An arginine on a strand of the target sits beside a patch of isoleucines and leucines, giving a charged landmark to a site edged by helical residues and acidic loops. The target is a PspA-associated domain-containing protein from Candidatus Nitrosocosmicus franklandus, possibly just one domain of it, and the binder is a 115-residue nanobody. All structures and outcomes described here are computed predictions, and none comes from an experiment.

Target sequence: MNNEIEREFKTVRILGGGQFKIDLDTVKEINQIDNEMVSLLQNNENNETVKKEFDEKIRKIYDKINEKGIKIEFKEITASDIIIPGLDIDLKKARELFKGEGIIDDLY

Starting nanobody: EVQLVESGGGLVQAGESLRLSCAASGSISTALLAGWYRQPPGKQREGVAAIYFGDEIEYAESVKGRFAISKANAKNTVYLQMNSLRPEDTAVYYCKVQIKSRNYWGQGTQVTVSS

Structure prediction before any mutation:
Amino acid sequence: MNNEIEREFKTVRILGGGQFKIDLDTVKEINQIDNEMVSLLQNNENNETVKKEFDEKIRKIYDKINEKGIKIEFKEITASDIIIPGLDIDLKKARELFKGEGIIDDLY
Amino acid sequence: EVQLVESGGGLVQAGESLRLSCAASGSISTALLAGWYRQPPGKQREGVAAIYFGDEIEYAESVKGRFAISKANAKNTVYLQMNSLRPEDTAVYYCKVQIKSRNYWGQGTQVTVSS
């Protein structure tokens, strides 16, 4: 008889958009999009098409967090496991942040 | 890997000021968060001040108007100016830097405020 698996949550902050508690399945979904953004930015020059695709993917992360997350009322600074950059990030800064494993470690 | 070393702590009297420094062994220009946390005696660690990527700054309500956080990217250093110190500010102060999903913490520096 298998024991009940203990649920684990991560705290995620969206810069300019609040702080949320999300489950590990949602972390995995967001990480898949994060990896797509890494791939997008590795192969392309700065241009409007790349920026548009980047914005669409980061909006998907936002949408997933808002759909699946529990918003945390914030009156004090709390540690966050994951921080998501704001939508107004330019491609030059985005390439620096989304290098390698992106903004979420792939480690388990 | 980034190492963080805090300095500037000490024993002061209520109403006095201290400036904490946190020297990082690597670049903090792309840090998603650079901030200060504190652990008062017998209590849990709590956030004090943070600078987020894009320069948004947050303060704990208990320190607003008295503490000021700043960052010098050229020196890979985060500062906390603490003015009008009170006995309840007594704590070990920790620097934290978050680069991507990796969190780096300093060893802490003791601040003791006597009445």

Numbering runs sequentially along each chain and follows no antibody scheme. In the starting model, the nanobody's CDR2 meets that arginine, Arg13, while CDR1 lies against target Ile83, Glu96 and Leu97, and CDR3 reaches the target loops around Asp81 and Asp105. Every edit is in the nanobody. Each mutant is made from and compared with the working design, the best so far, which is initially the starting sequence.

The first mutant combines E58A and Q98F. Binder Glu58 forms a salt bridge with target Arg13 and rests on Phe74 and Ile77, while binder Gln98 hydrogen-bonds to the target's Asp81 backbone and touches Ile83. Predicted affinity falls, and the nanobody has no reliable placement. Losing the salt bridge is a plausible cause, though the two edits are not separated.

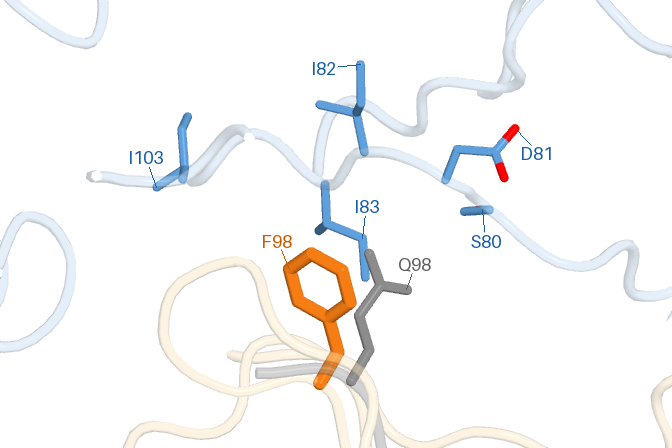
Q98F near target Asp81 and Ile83, with the old side chain in gray, the new one in orange and target residues in blue. Throughout, dashed lines are the polar contacts of just the one model drawn; some don't hold up in repeat predictions, and the text doesn't count them.

F53L changes a CDR2 phenylalanine that lies against target Ile89, Lys93 and Leu97. The mutant comes out behind in the prediction. Its binding position is uncertain, but the smaller leucine may cover this patch less well with the starting residues around it.

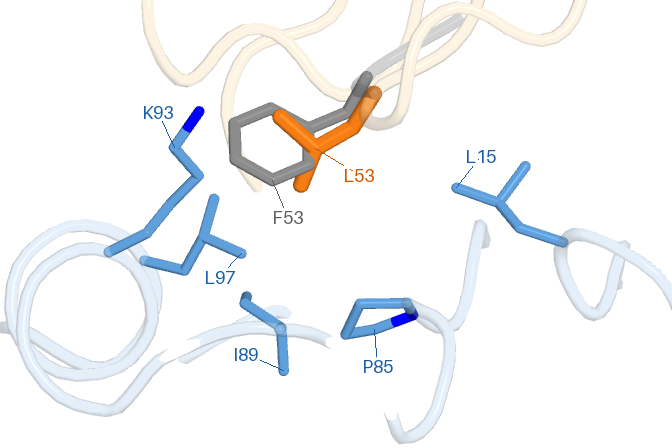
F53L beside target Ile89, Lys93 and Leu97.

T30L and Y52E come together. Binder Thr30 touches target Glu96, and binder Tyr52 hydrogen-bonds to target Arg13 while packing against it, Leu15 and Ile83. Predicted affinity is far lower, with no dependable model of the complex. Glutamate could in principle pair with arginine, but it is probably a poor substitute for a ring on this partly nonpolar surface. The bulkier residue at position 30 may also contribute.

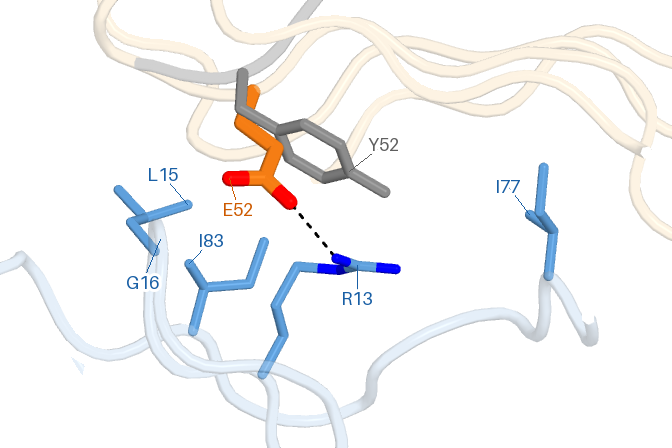
Y52E among target Arg13, Leu15 and Ile83.

T30V swaps the hydroxyl of the threonine next to target Glu96 for a methyl group. Predicted affinity is about the same, and the edit is not kept. Valine only grazes target Glu96 and Leu97. The two side chains have similar shapes, so the hydroxyl seems to add little.

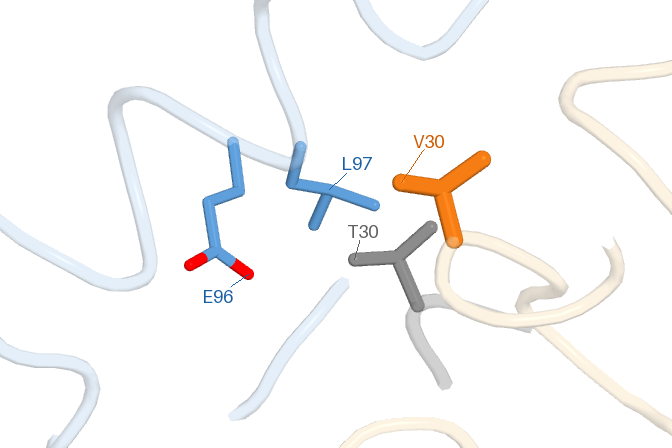
T30V next to target Glu96 and Leu97.

F53I is paired with S101N. Binder Phe53 covers target Ile89, Lys93 and Leu97, and Ser101 in CDR3 sits against target Ile104 and Asp105, hydrogen-bonding to the aspartate's backbone and side chain. The pair is predicted to impair binding severely. No trustworthy arrangement emerges, so the cause could be a branched residue replacing the ring, a larger residue crowding the serine's place, or both.

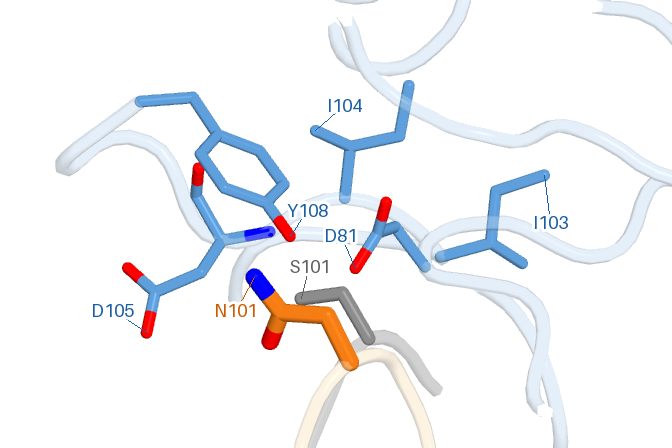
S101N by target Ile103, Ile104 and Asp105.

Y52D, E58V and Y59W all fall in CDR2. Binder Tyr52 and Glu58 both engage target Arg13, whereas binder Tyr59 just brushes target Ile77. Predicted affinity falls sharply, and the new contacts cannot be assigned. Replacing both of the arginine's partners at once is a likely reason, with the tryptophan's share unknown.

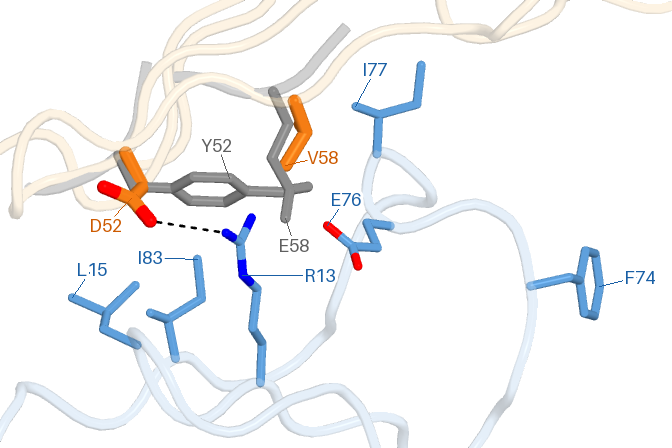
Y52D and E58V around target Arg13, Phe74 and Ile77.

Q98R replaces the CDR3 glutamine that bonds to the target's Asp81 backbone and leans on Ile83. Predicted affinity rises, and this mutant becomes the working design. Arginine keeps both interactions. Binder Leu32 trades target Leu97 for Ile103, and binder Lys100 gains hydrogen bonds to the target backbone at Leu97 and Glu101. These shifts may explain the gain, as may a positive charge near acidic loops.

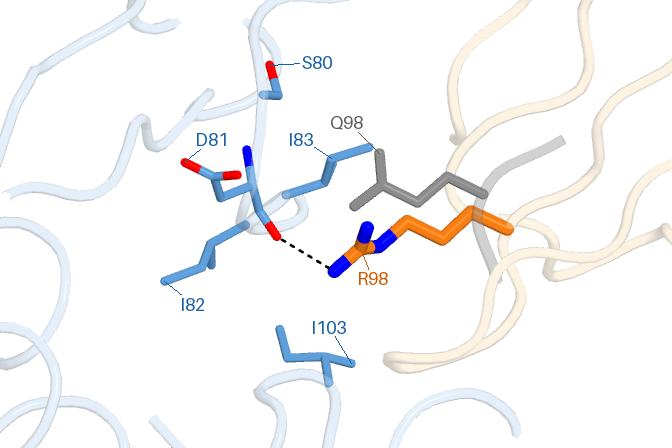
Q98R alongside target Ser80, Asp81 and Ile83.

T30V returns with Arg98 in place, where the threonine still touches target Glu96. The prediction is essentially unchanged, so the working design keeps threonine. Valine holds the same contact, again suggesting that shape matters here more than the hydroxyl.

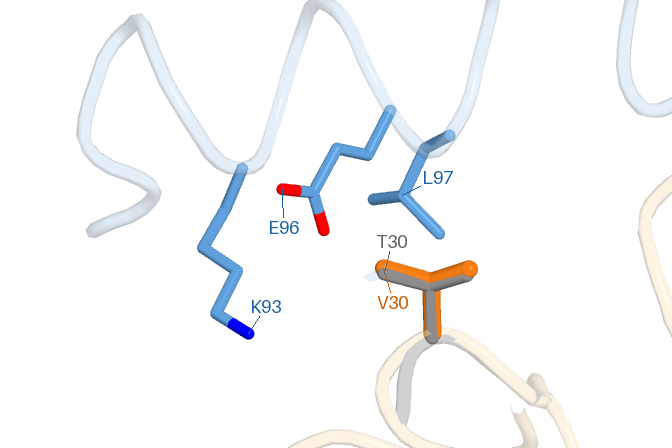
T30V facing target Lys93, Glu96 and Leu97.

F53L is also repeated in this background, where the ring rests on target Lys93 and Leu97. Predicted affinity is lower. Leucine retains Leu97 but loses Lys93. Binder Lys100 gives up its recently gained backbone bonds and settles against target Lys99, while binder Leu32 regains target Leu97. The new packing apparently does not make up for the losses.

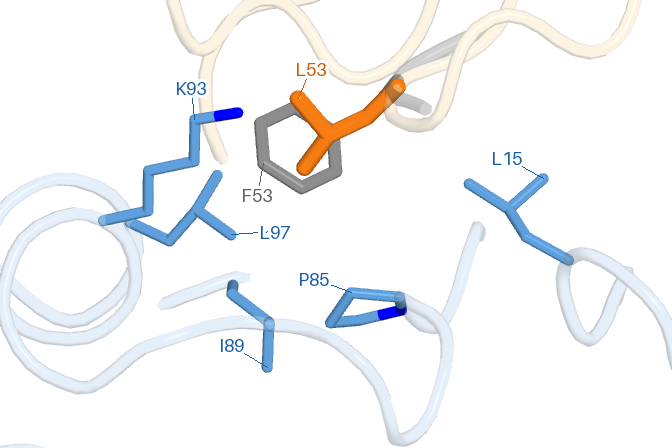
F53L with target Pro85, Lys93 and Leu97.

E56T, R98W and S101D are made together. Binder Glu56 skims target Leu15 and Gly16, binder Arg98 contacts target Asp81 and Ile83, and binder Ser101 lies on target Ile104 and Asp105. The mutant comes out far behind in the prediction and lacks a well-defined binding position. An aspartate beside target Asp105 could be repelled, and tryptophan may be too large, but no single edit can be blamed.

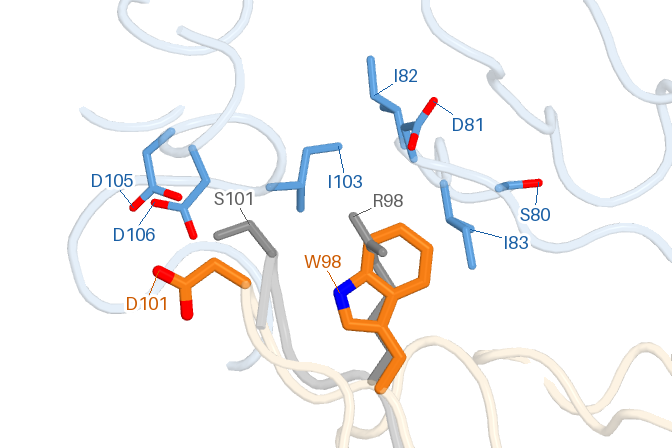
R98W and S101D near target Asp81, Ile83 and Asp105.

The next mutant joins T30V, L33M and F53L. Beforehand, the threonine touches target Glu96, the CDR1 leucine target Ile83, and the phenylalanine target Lys93 and Leu97. The combination is predicted to improve binding, and all three edits enter the working design. Binder Val30 now reaches target Lys93 as well as Glu96. Binder Met33 makes only light contact with target Ile83, as does binder Leu53 with target Leu15, Ile89 and Leu97. The binder's Leu32 and Lys100 both gain packing against target Leu97, although Lys100 loses hydrogen bonds to the target backbone.

On its own, T30V is neutral and F53L unfavorable, so either L33M or an interplay among the edits presumably makes the difference. Valine may take over the contact with target Lys93 that the ring gives up. Methionine is never tested alone, and its faint contact offers no explanation.

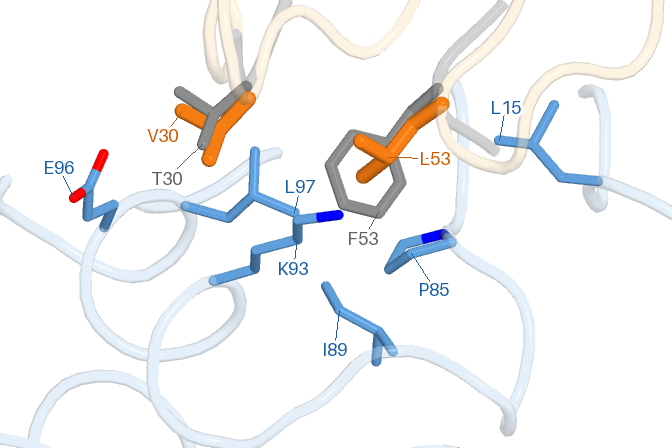
F53L and T30V beside target Lys93, Glu96 and Leu97.

V30A and L53V shorten two of those side chains: the valine against target Lys93 and Glu96, and the leucine loosely touching target Leu15, Ile89 and Leu97. Predicted affinity falls steeply, leaving no convincing model of the complex. Trimming both probably removes too much nonpolar surface opposite the target helix.

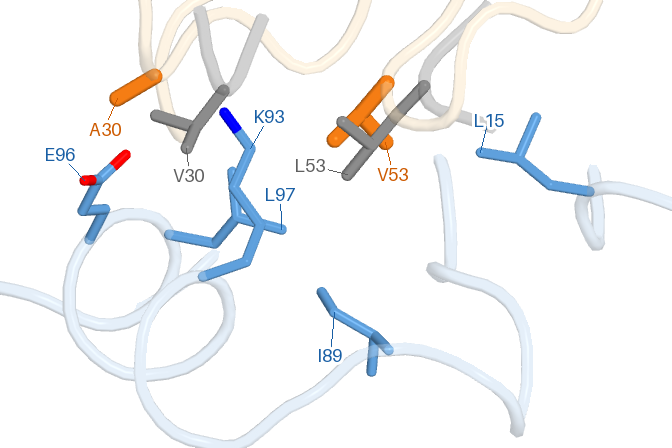
L53V and V30A opposite target Ile89, Lys93, Glu96 and Leu97.

R98F and N103D both alter CDR3. Binder Arg98 at this stage bonds to the target backbone at Ser80 and Asp81 and touches Ile83, while binder Asn103 has no lasting contact with the target. Predicted affinity is higher, and both edits are carried forward. Phenylalanine lies against target Asp81 and Ile83 without those hydrogen bonds, and binder Asp103 also finds no steady partner. Binder Leu53 picks up target Lys93, and binder Ser101 loses target Ile103.

Aromatic packing may compensate for the lost bonds, though an indirect effect of N103D cannot be excluded. Since Phe98 is acceptable here, suspicion for the first mutant's result shifts toward E58A, bearing in mind that the backgrounds differ.

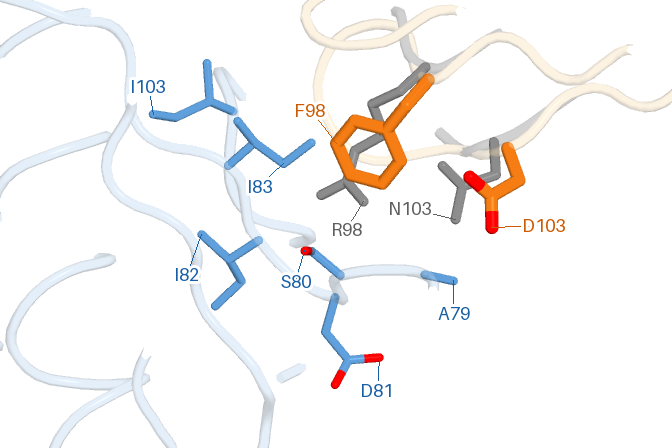
R98F and N103D with target Ser80, Asp81 and Ile83.

A50S adds a hydroxyl to a CDR2 alanine that rests on target Ile77. This mutant comes out ahead in the prediction and becomes the working design. Serine has only marginal contact with that isoleucine, so the contacts do not explain the gain.

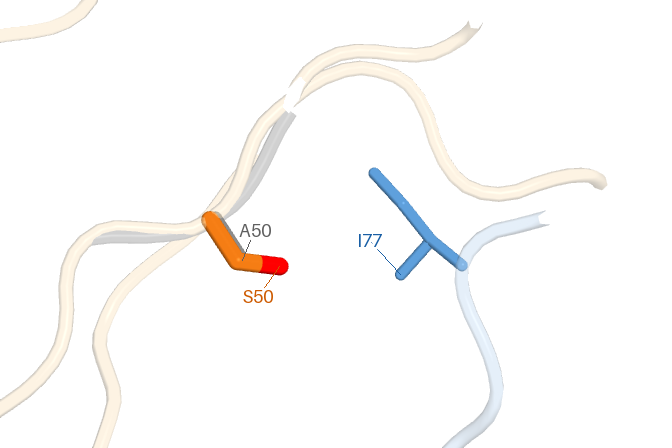
A50S next to target Ile77.

L32N is combined with G54R. Leu32 in CDR1 nestles against target Ile83, Pro85 and Leu97, and Gly54 in CDR2 just reaches target Asp88. Predicted affinity is much lower, and the nanobody cannot be placed with confidence. A polar amide probably suits the leucine's hydrophobic surroundings poorly. Arginine may also crowd or strain the glycine's loop, despite the nearby opposite charge.

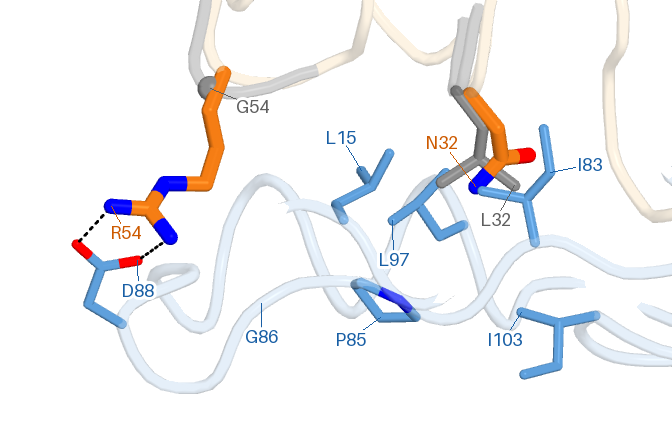
L32N and G54R among target Ile83, Pro85, Asp88 and Leu97.

G54D and S101Q change that same glycine near target Asp88 and the serine lying on target Ile104 and Asp105. Together they are predicted to impair binding greatly. Binder Asp54 brushes target Leu15 and Gly16. Binder Gln101 bonds to the backbone of target Ile103 and contacts that residue and Asp105, but no longer Ile104, while binder Glu58 loses target Ile77. Repulsion from target Asp88 or a shift to accommodate the longer glutamine could outweigh the new hydrogen bond.

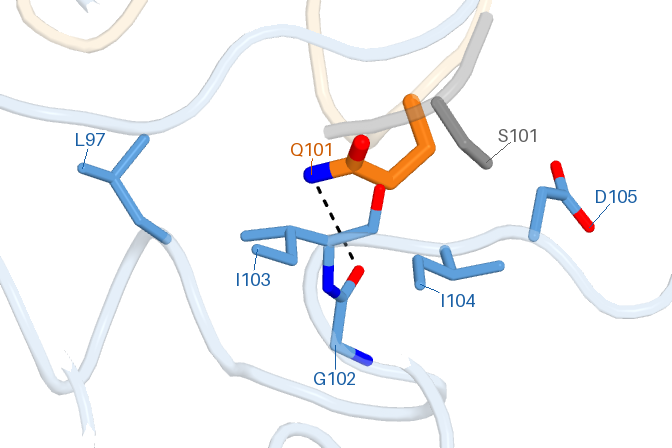
S101Q by target Ile103, Ile104 and Asp105.

The best design overall is the working design reached with A50S. Relative to the start it carries T30V, L33M, A50S, F53L, Q98F and N103D. Its predicted affinity is far higher, and its interface is modelled with confidence.

Final nanobody: EVQLVESGGGLVQAGESLRLSCAASGSISVALMAGWYRQPPGKQREGVASIYLGDEIEYAESVKGRFAISKANAKNTVYLQMNSLRPEDTAVYYCKVFIKSRDYWGQGTQVTVSS

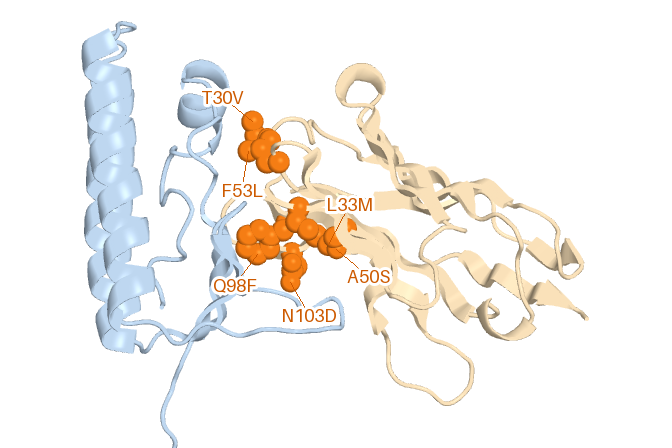
The whole final complex, with the target in pale blue, the binder in pale orange and side chains that differ from the start as orange spheres.

The predictions favor a binder that meets target Arg13 with both Tyr52, for packing and a hydrogen bond, and Glu58, for a salt bridge. They favor hydrophobic Leu32 against target Ile83, Pro85 and Leu97, and enough nonpolar bulk at binder positions 30 and 53 to cover the target helix around Lys93. Phenylalanine is preferred to leucine at 53 as a single change, and Leu53 comes out ahead only in company with Val30 and Met33. Binder position 98 accepts arginine or, alongside Asp103, phenylalanine over target Asp81 and Ile83. Serine is favored at binder position 50, and at 101 against target Ile104 and Asp105.

The changes to avoid are known mostly from combined edits, so each is tentative. They are an acidic residue at binder position 52, loss of the acid at 58, a polar residue at 32, shrinking 30 and 53 together, a charged replacement for Gly54, and a larger or acidic side chain at 101.